Side-chain swaps in a nanobody against a Methanomicrobiales plasmid stabilization protein

The starting design was a 125-residue nanobody that lay with its CDR2 and CDR3 loops across the strands and an adjoining loop of a plasmid stabilization protein from Methanomicrobiales. All structures and effects on binding described here are computed estimates, presumably reasonable but never measured.

Target sequence: MTYTLFWTRRSEKDLAKLSADQADRIVTKIESIADDPHRTAEPCEGYPWYHQRVGKYRAVLTIDDTDLKIWVLKVGLRKNVYDR

Starting nanobody sequence: EVQLVESGGRLVRTGGSLRLSCAASGYLSENDAIGWFRQAPGKEREVVAAIYWGIPFTWYADSVKGRFTISRDNAKNTVYLQMNSLKPEDTAVYYCARADFDRDSFDPRKWFDYWGQGTQVTVSS

Modelled complex:
């Protein structure tokens, strides 16, 4: 099954701050997980969110298994061990 | 600044239904979500349901999925939690809280910055 990706206004602003190369790598990676997002995205224990690593960056996602939708809420650097 | 006020908690029998309300004062933007949490005596606070302001997505913990329904009324700036098929283990103080995804932190605990005072739900056997 294939999930449809959506990007919030915040996540689009996050990408706009990056180089075209970095933004393209992040978008390409997130698109690549759309067939089975639960395989690589890591859940935030006790919360309804997931993190997906992309090099030195991390995306925060929601995953809607009913409607097969993924919403990218924000993107940023992986600066610490805890990302929740 | 946002203030949240819960209401509707009371005593109900096992199998009963109850609707909680969370009235928000102040502005909620597309980057906000409202979560319902509960805390039973001697237990840690846990999230049971969440609703987003800027995307069409709701979430439920496995323990309440199929029994609880979260919804909102934008005109009243209010979030509801409809609780059906209540069990004694649902007994807890229920809180609503606002999460702001526009904050710089990626720690979800830091996104919940405004909390209500809580409303007691007691389910008798």
């Amino acid at each position: 099954m294939t999930y449809t990706l959506f990007w919030t206004r915040r996540s689009e602003k996050d990408l706009a701050k990056l180089s075209a190369d970095q933004a393209d790598r992040i978008v390409t990676k997130i698109e690549s997980i759309a067939d089975d997002p639960h395989r690589t995205a890591e859940p935030c224990e006790g919360y309804p969110w997931y993190h997906q690593r992309v090099g030195k960056y991390r995306a925060v996602l929601t995953i809607d298994d009913t409607d097969l939708k993924i919403w990218v809420l924000k993107v940023g650097l992986r600066k610490n061990v805890y990302d929740r | 600044e946002v203030q949240l006020v819960e209401s509707g908690g009371r005593l109900v029998r096992t199998g009963g239904s109850l609707r909680l309300s969370c009235a928000a004062s102040g502005y909620l933007s597309e980057n906000d979500a409202i979560g319902w949490f509960r805390q039973a005596p001697g237990k840690e606070r846990e999230v049971v349901a969440a609703i987003y302001w800027g995307i069409p997505f709701t979430w439920y913990a496995d323990s309440v999925k199929g029994r609880f329904t979260i919804s909102r009324d934008n005109a009243k700036n209010t979030v509801y939690l409809q609780m059906n098929s209540l069990k004694p283990e649902d007994t807890a103080v229920y809180y609503c809280a606002r999460a702001d995804f526009d904050r710089d932190s990626f720690d979800p605990r830091k996104w919940f910055d405004y909390w209500g005072q809580g409303t007691q739900v007691t389910v008798s056997s």

With each chain numbered sequentially, binder Phe101, Pro108, Trp111 and Phe112 gathered around target Trp49, while CDR2 reached from target Pro48 to Trp71. The CDR3 backbone formed hydrogen bonds to target Lys74, and binder Glu30 and Asp102 made salt bridges to Arg9 and Arg10 on a target helix. Each round was compared with the template, the best design up to that point.

Round 1 tested F106W in CDR3, where the phenylalanine rested on target Val60, Lys74, Val75, Gly76 and Asp83. Predicted binding was about the same, and the template was kept. The tryptophan reached target Arg58 and Val81 and hydrogen-bonded to the Leu77 backbone, but losses elsewhere may have offset these gains.

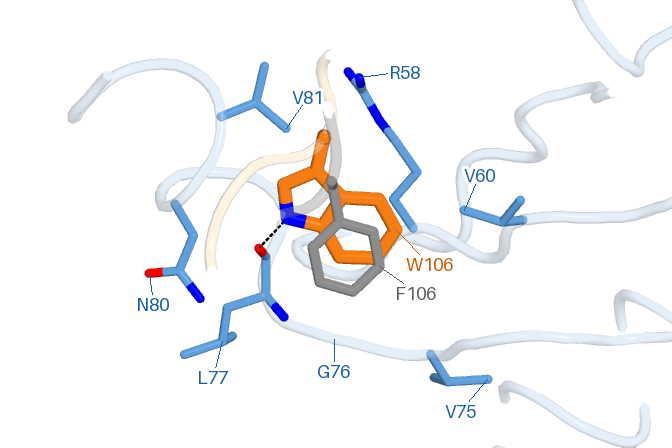
F106W beside target Arg58, Val60 and Leu77, with the old side chain in gray, the new one in orange and target residues in blue. Each close-up shows one of several predicted models, with close polar atoms joined by dashes; the text follows the consensus of the predictions, so the two can differ.

Round 2 combined R103N+W111Y in CDR3. Arg103 bonded to target Lys74 through its backbone, and Trp111 touched target Trp49, Val60 and Lys74. The calculation showed no clear preference, so neither swap was retained. Asn103 preserved the backbone bond, which needs no particular side chain, and the smaller Tyr111 still met target Trp49 and Val60.

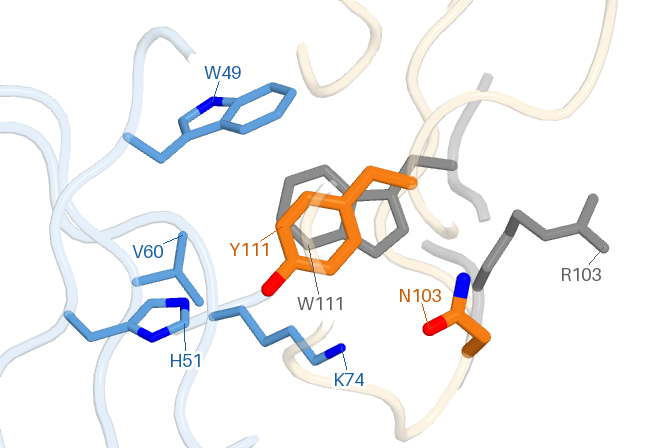
R103N+W111Y with target Trp49, Val60 and Lys74.

In round 3, S105F replaced a CDR3 serine whose backbone also bonded to target Lys74. The predicted effect was roughly neutral, and serine stayed. The bond survived and the ring reached target Tyr82, a gain perhaps cancelled by the loss of the backbone bond from binder Phe101 to target Lys74.

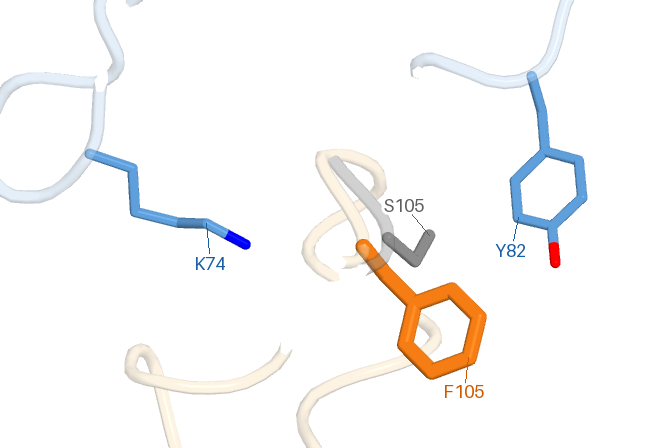
S105F with target Lys74 and Tyr82.

Round 4 introduced W59L in CDR2, where the tryptophan lay against target Pro48. The modelled interaction got weaker, and the swap was dropped. Although leucine touched target Pro48 and Trp49, it probably replaced the flat indole poorly, since aromatic faces stack well against proline.

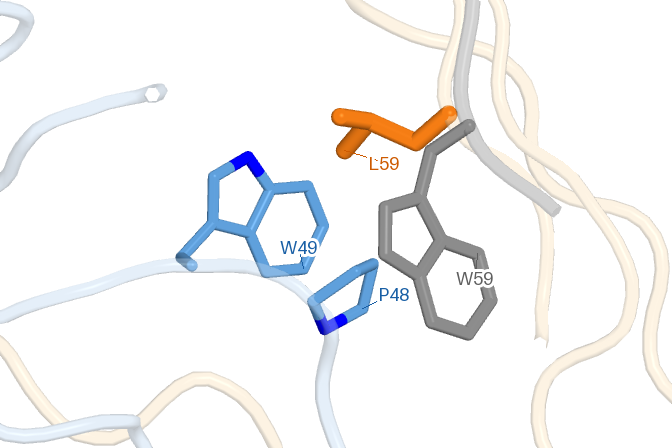
W59L with target Pro48 and Trp49.

Round 5 made D32N at a CDR1 position with no persistent contact with the target. The swap was predicted to strengthen binding and entered the template. Asn32 also stayed clear of the target, so the contacts do not explain the gain; removing the charge may have acted indirectly.

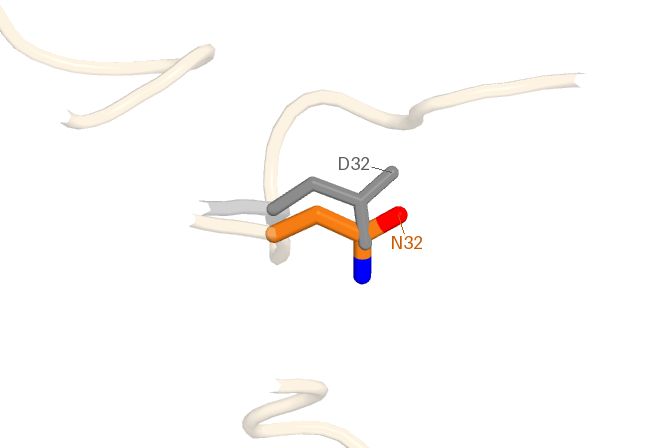
D32N, with no target residue near enough to be drawn.

Round 6 reversed a CDR3 charge with R109E, where the arginine leaned on target Tyr47. Expected binding changed little, and the template stood. Glutamate only grazed that tyrosine, suggesting that neither the original contact nor the positive charge contributed much.

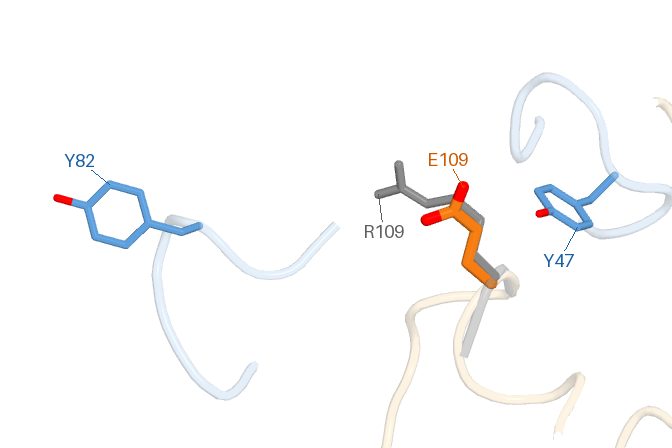
R109E with target Tyr47 and Tyr82.

Round 7 paired I55L+R109Y, changing the CDR2 isoleucine on target Trp71 and the arginine on target Tyr47. The pair was disfavored by the calculation and set aside. Both new residues kept those partners, and binder Tyr52 gained a hydrogen bond to target Thr62. The contacts therefore offer no clear cause, and neither swap can be blamed alone.

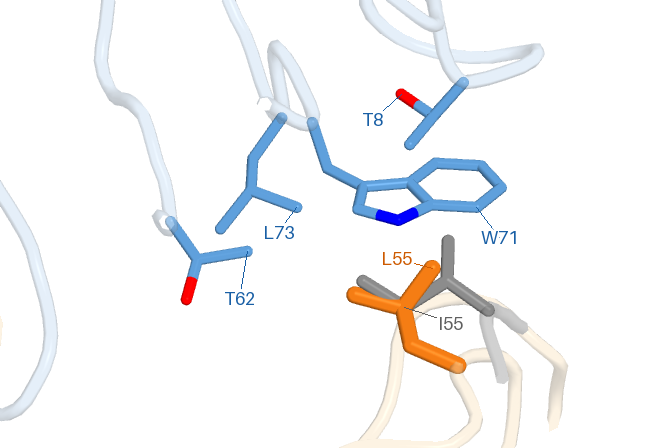
I55L with target Thr62, Trp71 and Leu73.

Round 8 tested Y52F+W111Y. Tyr52 in CDR2 hydrogen-bonded to target Trp49 and lay against it, Thr62 and Leu73, while Trp111 touched target Trp49, Val60 and Lys74. The variant was expected to be a stronger binder and became the template. Phe52 gave up the hydrogen bond but added target Pro48, which binder Ala50 now also touched, and Tyr111 kept only Trp49. A ring without a hydroxyl may suit this largely nonpolar patch, although neither swap was tested alone.

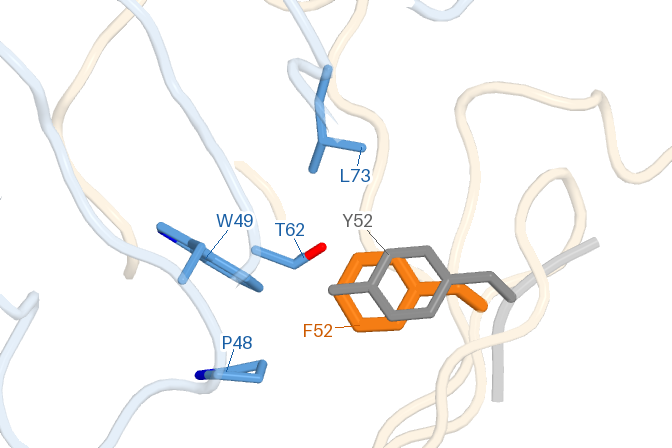
Y52F with target Pro48, Trp49, Thr62 and Leu73.

In round 9, F57L+F112I exchanged aromatic rings for aliphatic side chains. Phe57 in CDR2 lay along target Thr62, Ile63 and Asp64, and Phe112 in CDR3 met target Tyr47 and Trp49. The predicted effect was strongly negative, and both phenylalanines stayed. Leu57 no longer reached target Ile63, and binder Phe52 lost target Pro48 and Leu73, though Ile112 kept its partners. At least one of the rings probably supplied a broad surface that a smaller, branched chain could not match.

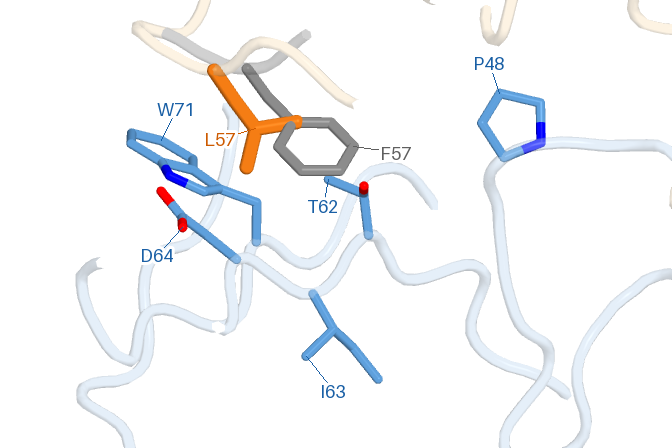
F57L with target Thr62, Ile63 and Asp64.

Round 10 made Y111L, where the tyrosine touched only target Trp49. The modelled interaction got stronger, and leucine was carried forward. It kept the same partner, while binder Ala99 gained contact with target Trp49 and binder Phe101 settled against target Lys74. A compact nonpolar residue may have let the neighboring parts of CDR3 fit more closely.

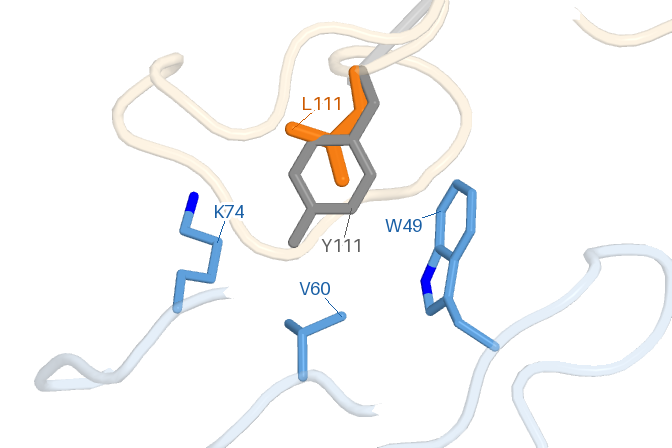
Y111L with target Trp49, Val60 and Lys74.

Round 11 applied R103N+L111Y to the arginine whose backbone held target Lys74 and the leucine on target Trp49. The combination was predicted to weaken binding and was not kept. Asn103 added hydrogen bonds to target Arg10 and Lys74, but binder Ala99 parted from target Trp49. Given round 10, the return of tyrosine was the likelier cause.

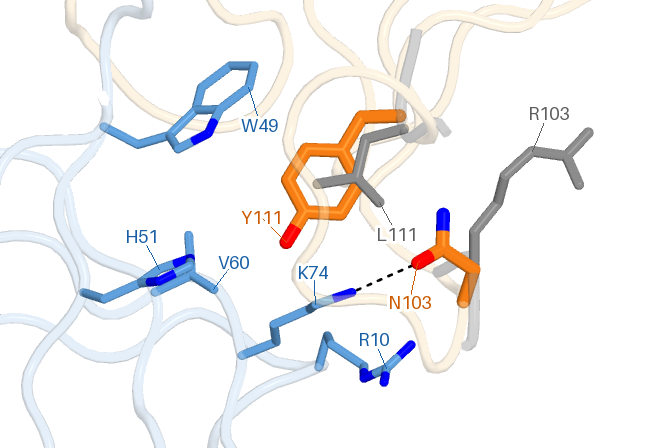
R103N+L111Y with target Arg10, Trp49 and Lys74.

Round 12 tried I55W+L111V, enlarging the residue on target Trp71 and shortening the one on target Trp49. The calculation disfavored this variant, leaving the template in place. Trp55 spread onto target Thr8 and Leu73 and hydrogen-bonded to Thr62, and Val111 still touched Trp49. However, binder Pro56 lost target Trp71 and binder Ala99 lost target Trp49. Crowding by the indole, the short reach of valine, or both could have been responsible.

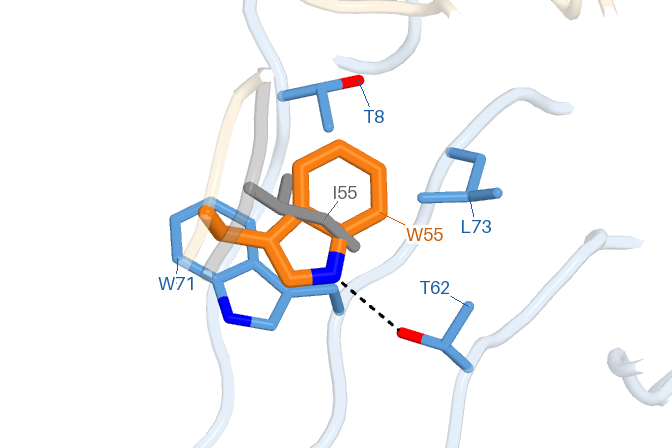
I55W with target Thr8, Thr62, Trp71 and Leu73.

Round 13 brought D102Y+K110N into CDR3, where Asp102 formed a salt bridge with target Arg10 and Lys110 had no lasting target contact. The variant was expected to be a weaker binder and was discarded. Tyr102 made only a backbone hydrogen bond to that arginine, and Asn110 remained out of contact. Loss of the charge pair is the most plausible reason, though it was not isolated.

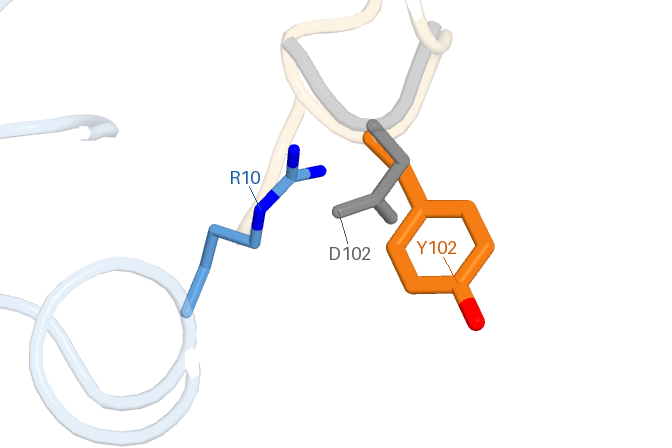
D102Y with target Arg10.

Round 14 tested S105N at the serine whose backbone bonded to target Lys74. The predicted effect was negative, so serine remained. Asparagine kept the bond, but binder Ala99 lost contact with target Trp49. Since the larger phenylalanine had been tolerated on an earlier template, a shift in loop shape seems likelier than simple crowding.

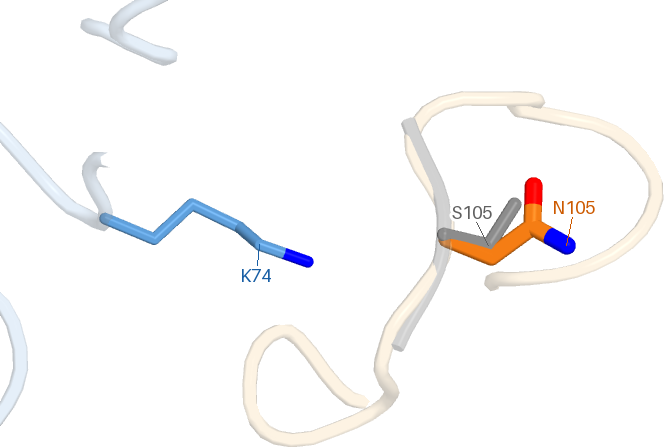
S105N with target Lys74.

In round 15, I55M altered the isoleucine resting on target Trp71. The modelled interaction weakened, and the swap was rejected. Methionine touched target Trp71 and Leu73, while binder Phe101 lost target Val60. The stiffer, beta-branched isoleucine may fit this spot better, a reading consistent with the paired variants that carried leucine or tryptophan here.

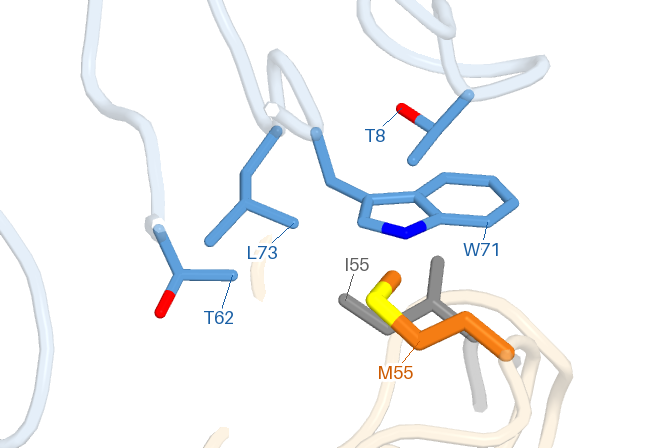
I55M with target Trp71 and Leu73.

Round 16 made K110H at a CDR3 lysine that had no stable partner on the target. Computed binding was essentially unchanged, and the template was retained. Histidine found no partner either, as would be expected for a position outside the interface.

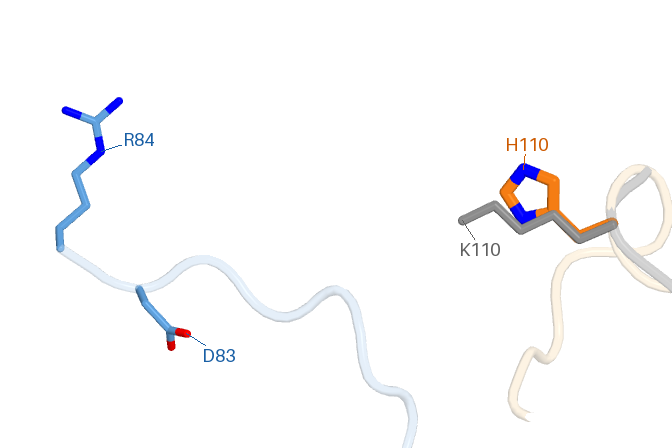
K110H with target Asp83 and Arg84.

The best design overall was the template from round 10. It differed from the start by D32N+Y52F+W111L, had a confidently modelled interface and was expected to be a much stronger binder.

Final nanobody sequence: EVQLVESGGRLVRTGGSLRLSCAASGYLSENNAIGWFRQAPGKEREVVAAIFWGIPFTWYADSVKGRFTISRDNAKNTVYLQMNSLKPEDTAVYYCARADFDRDSFDPRKLFDYWGQGTQVTVSS

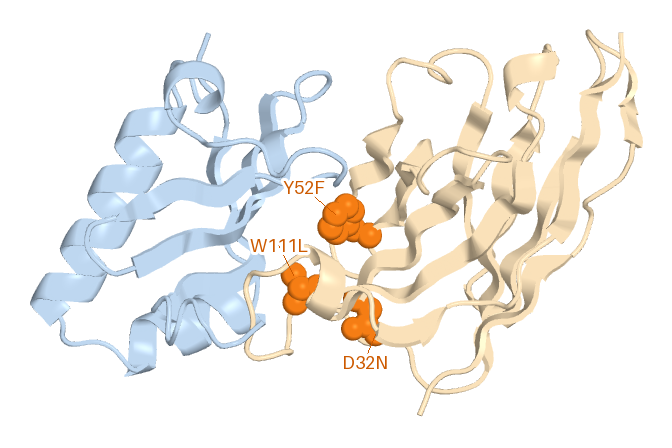
The final complex, with the target in pale blue, the binder in pale orange and the side chains changed by D32N+Y52F+W111L as orange spheres.

Taken together, the predictions favor a binder that fits nonpolar side chains closely around target Tyr47, Pro48 and Trp49 and over the neighboring strands. On the binder, that means tryptophan at 59, leucine rather than tyrosine at 111, isoleucine at 55 and, on the evidence of paired swaps, phenylalanine at 52, 57 and 112. Binder Phe101, Phe106 and Pro108 complete this surface. The favored polar arrangement keeps the CDR3 backbone bonded to target Lys74 and acidic residues at binder positions 30 and 102 facing target Arg9 and Arg10, with asparagine preferred to aspartate at binder position 32.

The predictions argue against leucine at binder position 59, methionine at 55, asparagine at 105, probably the loss of the acid at 102, and above all the joint removal of the rings at 57 and 112. Extra contacts from larger side chains brought no predicted benefit in themselves, so this target appears to reward close fit more than added bulk.